Scientist: How does a binder grip a surface where nonpolar side chains, which favor burial, lie among charges that need water or a partner? That is the problem at this site on an archaeal ParE toxin, from the parDE type II toxin-antitoxin system. Our binder is a nanobody, numbered sequentially along its chain, as is the target.

Target: MFDFDLSDELREWVRSSKDKALVERVKKKIGEIVSRDEETIDGYKNLRKPLEEFKRVHIGNFVLTFRVYKEKRFVFFHSLRHHDEAYRL

Starting nanobody: QVQLVESGGGLVQAGGSLRLSCAASGNLERFNGMGWYRQTPGSQRELVATIMAMVGEFAGNTNYVDSVKGRFTISGDNAKNTVYLQMSSLKPEDTAVYYCNLRASSSRGLDPYDYWGQGTQVTVSS

Predicted starting complex, target first:
Amino acid sequence: MFDFDLSDELREWVRSSKDKALVERVKKKIGEIVSRDEETIDGYKNLRKPLEEFKRVHIGNFVLTFRVYKEKRFVFFHSLRHHDEAYRL
Amino acid sequence: QVQLVESGGGLVQAGGSLRLSCAASGNLERFNGMGWYRQTPGSQRELVATIMAMVGEFAGNTNYVDSVKGRFTISGDNAKNTVYLQMSSLKPEDTAVYYCNLRASSSRGLDPYDYWGQGTQVTVSS
């Protein structure tokens, strides 16, 4: 299992969002991502240049963006954005 | 800071059961999980079981070392910020000092760190 952290923005969103069903879907996806091994975690899609260091997954109309630091076995979850705005890091 | 208070260790005969508890207090904003490790003299601490947490709540994802699968169960109580290790079918090989662990992210988000309890002795007689 990878260690992880959430950006301050995402942490606050998880704590305060009224859409509890979406919060649970996001938490479940985060748990799935950090439970990967070093080889299977590479299978997630990257953003396009110049943001290709970030990976992303879809959760409905939203995109969860994260970065994997394999040597540290660490994942940083950056943002959850509507798909129209997902590349504004 | 984080404080961890362990309880539940002791002496038990082989085949018996124990339940370890670990209550966490302090600044828990960034904790990502809790778990149990164990150590025998002359060896490194080894993982026994972990449970994931997110934003102050246990998330339910668990992991176990193979030697305890089916015998030990880790669980969490969100209201008390407490993790439990239910140990059953205990064997002499389970004899060790058991340490509660809390893993937290740093404020920079790149260097996670651990808080440790003082340890509790579990002794399983044959």

Colleague: The site spans helices and strands, which the nanobody meets with its three CDR loops. Every structure and binding outcome here comes from a model, not a measurement. Each trial is compared with the parent, the best design so far.

Scientist: What does p.Ser105Ala + p.Leu110Pro do in CDR3?

Colleague: Computed binding is about unchanged, so the parent stays. Ala105 still touches the target's Asp5 but lacks serine's hydrogen-bonding hydroxyl. Pro110 keeps target Phe74 and trades Tyr69 for Lys72, while binder Arg30 loses its salt bridge to target Asp8.

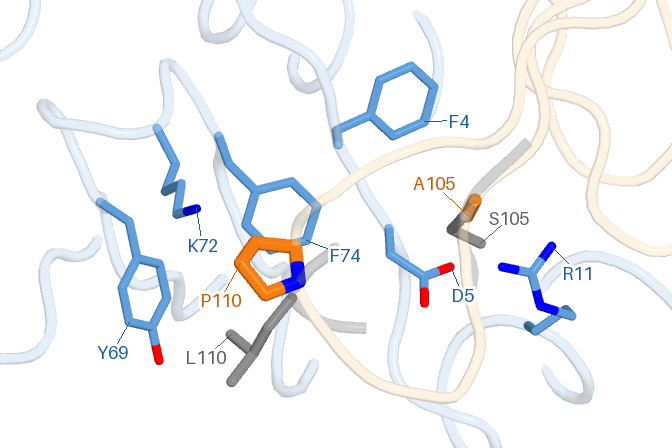
p.Ser105Ala + p.Leu110Pro near target Asp5, Tyr69, Lys72 and Phe74, with old side chains gray, new ones orange and target residues blue. Only one of the repeated predictions is pictured each time, with dashes for its possible hydrogen bonds; the discussion ignores those that don't recur across predictions.

Scientist: And p.Glu29Asp + p.Met54Trp + p.Ser105His, one in each loop?

Colleague: Computed binding goes down sharply, and no reliable complex emerges. In the parent, Glu29 contacts the target's Arg11, Ser105 bonds to its Asp5, and Met54 nestles against its Phe4, Lys27 and Ile30. Tryptophan may be too bulky there, but any of the three could be responsible.

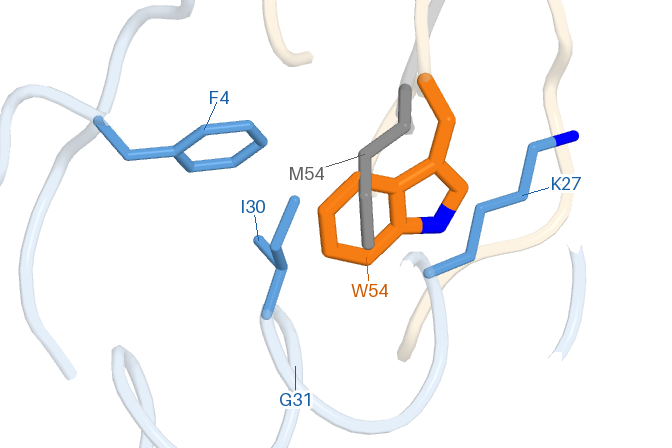
p.Met54Trp beside target Phe4, Lys27 and Ile30.

Scientist: What about p.Ala53Ser + p.Ser106Ala?

Colleague: By the model it is about as likely to bind, and it isn't kept. CDR2 position 53 only grazes the target's Phe4 either way. In CDR3, position 106 moves from brushing target Asp5 to resting on Phe74, which binder Leu110 releases. Binder Ser105 gains a bond to the target's Phe4 backbone, with no net benefit.

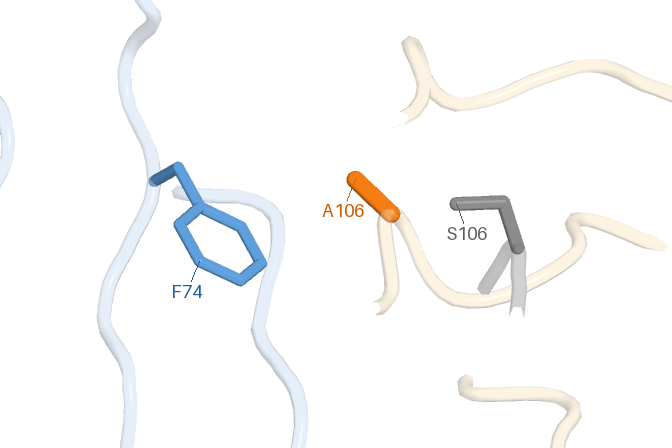
p.Ser106Ala near target Phe74, with the old binder overlaid on the new pose.

Scientist: How does p.Asn32His + p.Glu57Ala + p.Gly109Asn fare?

Colleague: Computed binding goes up, making this the parent. In CDR1, Asn32 bonded to the target's Phe4 backbone; His32 instead bonds to Asp3 and lies against both residues, as suits a polar ring. Ala57 gives up a salt bridge to target Lys27, and Asn109 only skims target Lys72. CDR3 also resettles: Ser105 leaves target Asp5 for Phe74, and Ser107 engages target Asp5 and Phe76. No single mutation can take the credit.

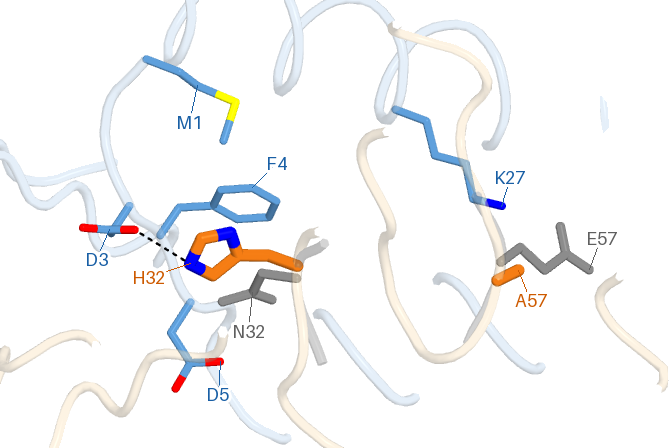
p.Asn32His + p.Glu57Ala with target Asp3, Phe4 and Lys27.

Scientist: What follows from p.Val55Ala + p.Ser105Asp?

Colleague: The pair is computed to be very unfavorable, with no dependable pose, and is dropped. Val55 in CDR2 sat against the target's Arg11, Val14 and Arg15, where alanine would fill less space. Asp105 would put a charge by target Phe74 and near the acidic Asp5. Either could hurt.

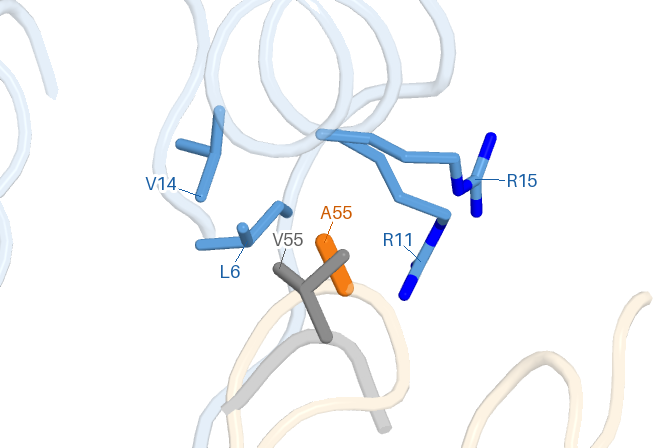
p.Val55Ala facing target Arg11, Val14 and Arg15.

Scientist: And p.Arg30Ala + p.Leu110Ile?

Colleague: It is less likely to bind, by the model, so the parent stands. Binder Arg30 formed salt bridges with the target's Asp5 and Asp8, despite the like charge of its nearby Arg11; alanine makes no lasting contact. Ile110 keeps target Lys72 and Phe74 but misses Tyr69.

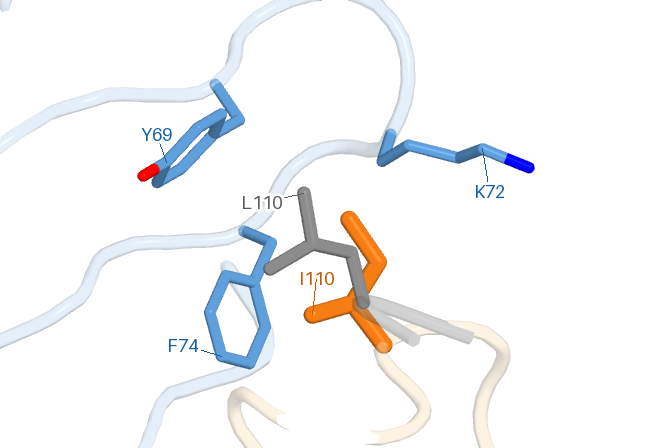
p.Leu110Ile beside target Tyr69, Lys72 and Phe74.

Scientist: What happens with p.Ser105Ala + p.Leu110Val?

Colleague: Computed binding goes down steeply, and the pair is discarded. Val110 holds none of leucine's contacts with target Tyr69, Lys72 and Phe74, probably because it is shorter. Ala105 shifts from target Phe74 to Asp5, and binder Ser107 lets go of target Asp5 and Phe76. Ala105 was tolerated earlier, which casts suspicion on valine.

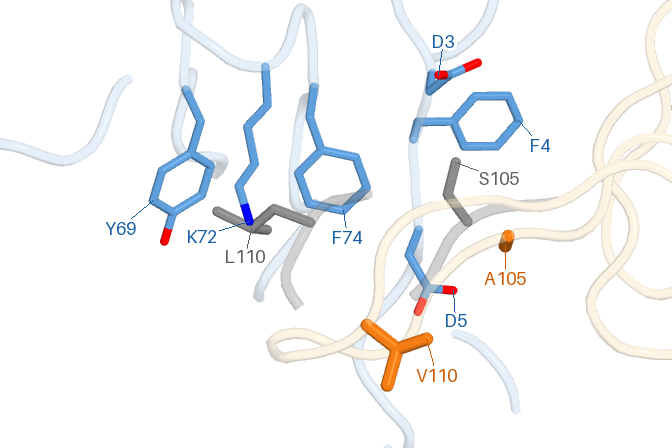
p.Ser105Ala + p.Leu110Val near target Asp5, Tyr69, Lys72 and Phe74.

Scientist: What does p.Met54Ile do alone?

Colleague: It is computed to be favorable and is carried forward. Isoleucine touches the same target residues, Phe4, Lys27 and Ile30, so the contacts don't explain the gain. Perhaps its stiffer, branched side chain gives up less freedom on settling into that patch.

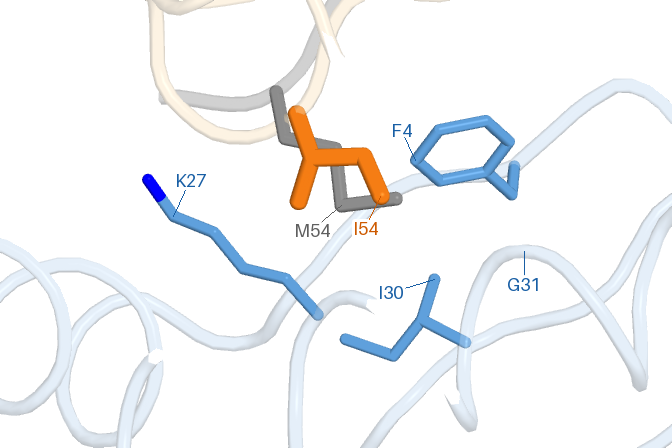
p.Met54Ile against target Phe4, Lys27 and Ile30.

Scientist: Then p.Arg30Gly + p.His32Tyr + p.Ile54Leu?

Colleague: By the model, this is far less likely to bind; it has no trustworthy pose and isn't kept. Glycine cannot pair with the target's Asp5 and Asp8, tyrosine needs more room than histidine beside its Asp3 and Phe4, and leucine reshapes the side chain facing its Ile30. Their effects can't be separated.

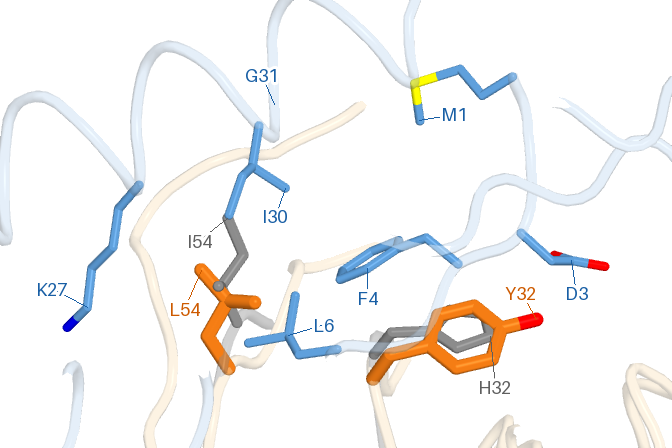
p.His32Tyr + p.Ile54Leu near target Asp3, Phe4, Lys27 and Ile30.

Scientist: How about p.His32Val + p.Leu110Val?

Colleague: Down goes computed binding, by a wide margin, leaving the parent in place. Val32 touches the target's Phe4 but cannot hydrogen-bond to Asp3 as histidine did. Val110 again finds no stable partner. Binder Arg30 also loses target Asp8, and binder Ser105 loses target Phe74.

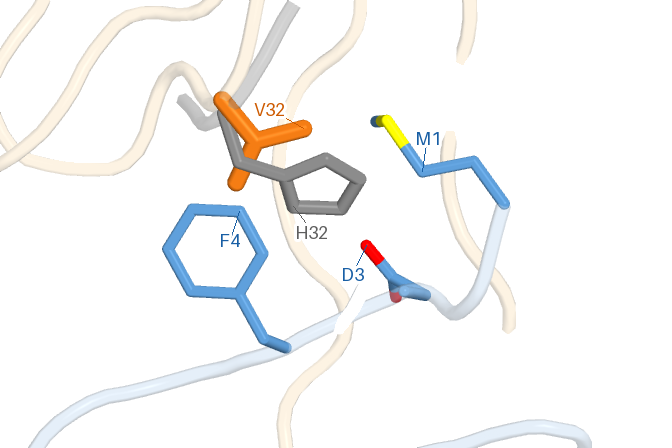
p.His32Val beside target Asp3 and Phe4.

Scientist: And p.Ile54Trp + p.Leu110Phe + p.Asp111Ser?

Colleague: The set is computed to be strongly unfavorable and is dropped, with no convincing complex. Large rings replace two aliphatic side chains that fitted the target, and Ser111 cannot make aspartate's salt bridge to target Lys72. Both Trp54 designs lose their pose, which suggests crowding without proving it.

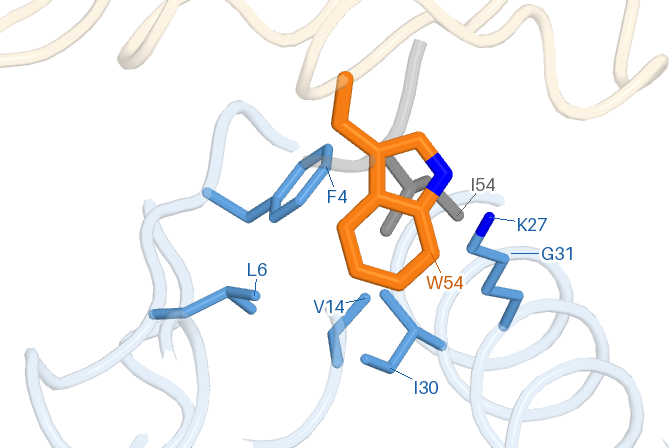
p.Ile54Trp among target Phe4, Val14, Lys27 and Ile30.

Scientist: What of p.Ser107Arg + p.Asp111Glu + p.Pro112Asn, all in CDR3?

Colleague: Computed binding holds about level, and the parent remains. Arg107 reaches the target's Asp8 for a salt bridge, and Asn112 adds a hydrogen bond to target Asp3, which proline only touched. Glu111, though, loses the bridge to target Lys72. These may cancel, or exposed polar pairs may gain little over water.

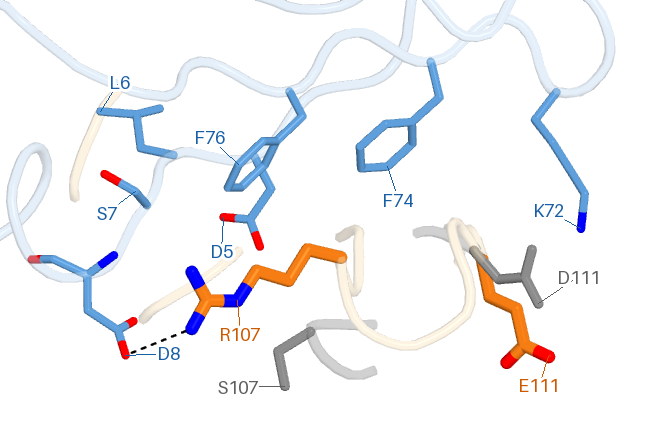
p.Ser107Arg + p.Asp111Glu near target Asp5, Asp8, Lys72 and Phe74.

Scientist: Where does p.Val55Asp + p.Ser105Ile + p.Leu110Tyr lead?

Colleague: To a design less likely to bind, by the model, and not retained. Asp55 forms salt bridges with the target's Arg11 and Arg15 but loses Val14. Binder Met52 leaves target Met1 and Val34, and binder Glu29 loses its backbone bond to target Arg11. Ile105 adds target Asp5, while Tyr110 swaps target Tyr69 for Phe76. The new charge pairs may not repay the lost packing.

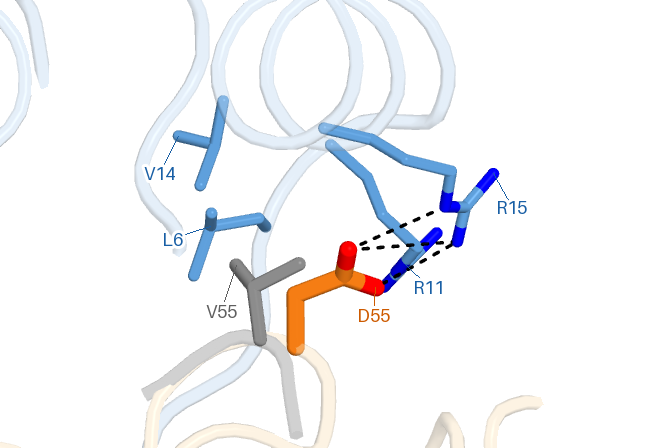
p.Val55Asp facing target Arg11, Val14 and Arg15.

Scientist: What does p.Ala57Asp + p.Asp111Ser give?

Colleague: This one is more likely to bind, by the model, and becomes the parent. In CDR2, alanine hardly reached the target's Lys27, whereas Asp57 restores a salt bridge there. Ser111 surrenders the bridge to target Lys72 and just brushes Phe74. The acid may be better placed at 57, though neither mutation is isolated.

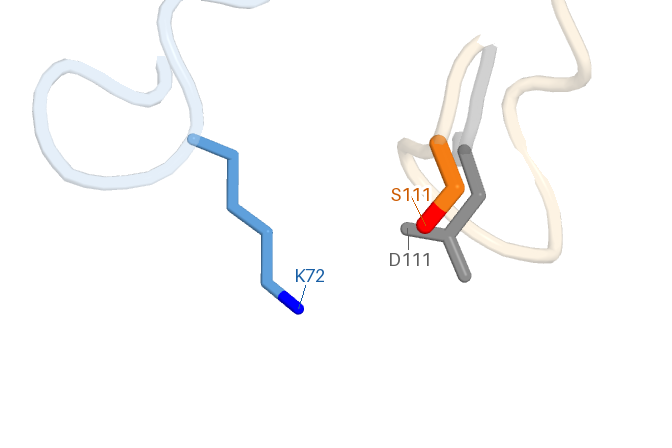
p.Asp111Ser near target Lys72.

Scientist: And p.Ser106Asn + p.Ser107Gly + p.Leu110Val?

Colleague: Computed binding goes down heavily, so these are left behind. Asn106 stays marginal. Gly107 keeps the backbone bond to the target's Asp5 but loses Phe76. Val110 again falls out of contact, and binder Ser105 leaves target Phe74. CDR3 seems to lose its hold on the aromatic patch.

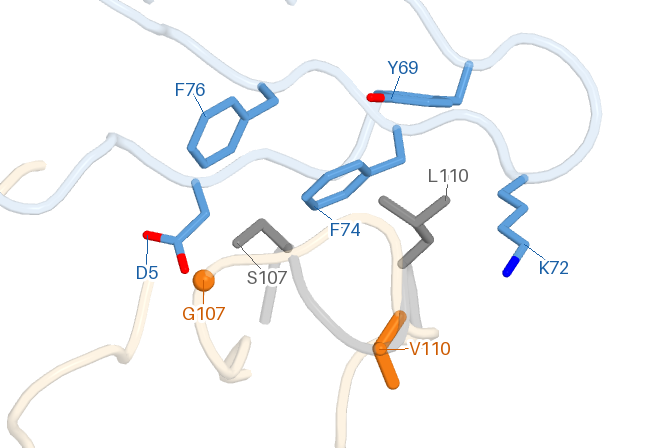
p.Ser107Gly + p.Leu110Val near target Asp5, Tyr69, Phe74 and Phe76.

Scientist: How about p.Asp57Ala + p.Arg103Pro + p.Ser105Phe?

Colleague: It is computed to be highly unfavorable, yields no credible pose and is rejected. Two salt bridges are removed, from Asp57 to target Lys27 and from Arg103 to target Asp3. Earlier parents carried Ala57, so the likelier causes are losing that arginine, proline distorting CDR3, or phenylalanine crowding the interface.

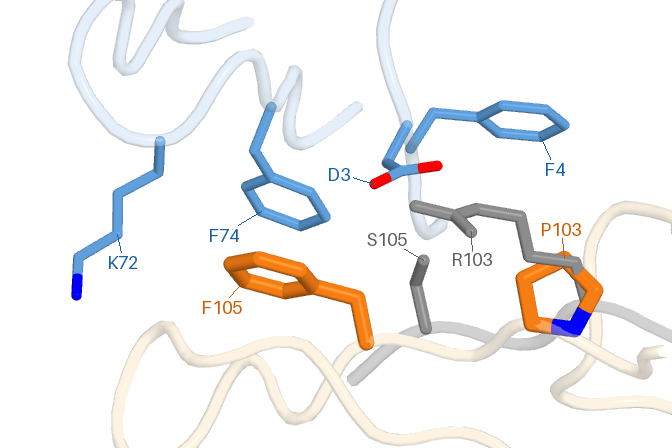
p.Arg103Pro + p.Ser105Phe near target Asp3, Phe4 and Phe74.

Scientist: What comes of p.Ser105Ala + p.Pro112Val + p.Asp114Asn?

Colleague: Computed binding goes up, and all three are kept. Ala105 still rests on the target's Phe74 and Val112 on its Asp3, while position 114 stays out of steady contact. Binder Ser107 gains another hydrogen bond to target Asp5 and now touches Phe74. The loop may seat better, or shedding a negative charge may help near the target's acidic strand.

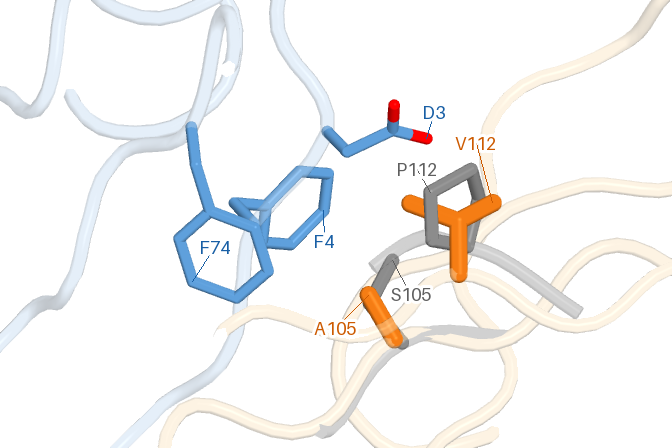
p.Ser105Ala + p.Pro112Val with target Asp3, Phe4 and Phe74.

Scientist: Which design is best overall?

Colleague: That last one, which is far more likely to bind than the start, by the model, and has a confidently predicted interface. It carries p.Asn32His + p.Met54Ile + p.Glu57Asp + p.Ser105Ala + p.Gly109Asn + p.Asp111Ser + p.Pro112Val + p.Asp114Asn.

Final nanobody: QVQLVESGGGLVQAGGSLRLSCAASGNLERFHGMGWYRQTPGSQRELVATIMAIVGDFAGNTNYVDSVKGRFTISGDNAKNTVYLQMSSLKPEDTAVYYCNLRAASSRNLSVYNYWGQGTQVTVSS

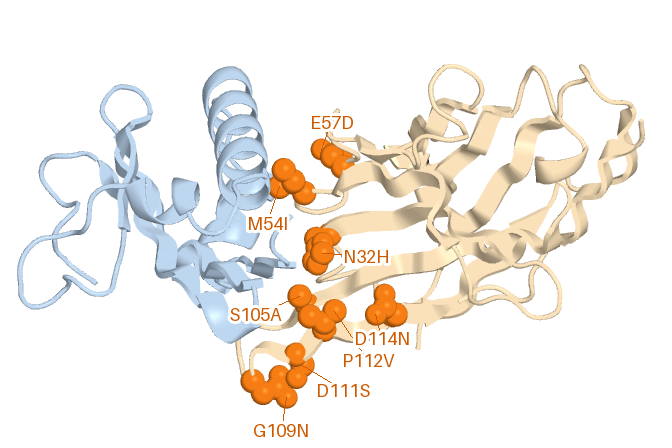
The whole final complex, with the target pale blue, the binder pale orange and side chains that differ from the start as orange spheres.

Scientist: So what does this target want from a binder?

Colleague: The predictions favor medium-sized nonpolar side chains with polar partners around them. In CDR2, Met52 covers the target's Met1, Phe4, Gly31 and Val34, Ile54 meets its Phe4, Lys27 and Ile30, and Val55 meets its Val14 and neighboring arginines. In CDR3, they favor leucine at 110, reaching target Tyr69 and Phe74, and a small, uncharged residue at 105.

The target's acids take complementary partners: binder Arg30 for Asp5 and Asp8, His32 and Arg103 for Asp3, and Ser107 for Asp5. Binder Asp57 pairs with target Lys27, while the salt bridge to target Lys72 appears dispensable.

The predictions argue against valine at 110, tryptophan at 54, bulky or charged residues at 105, removing either of those binder arginines, and trading Val55's packing for charge. These warnings all come from combined mutations, and only isoleucine at 54 shows its predicted benefit alone.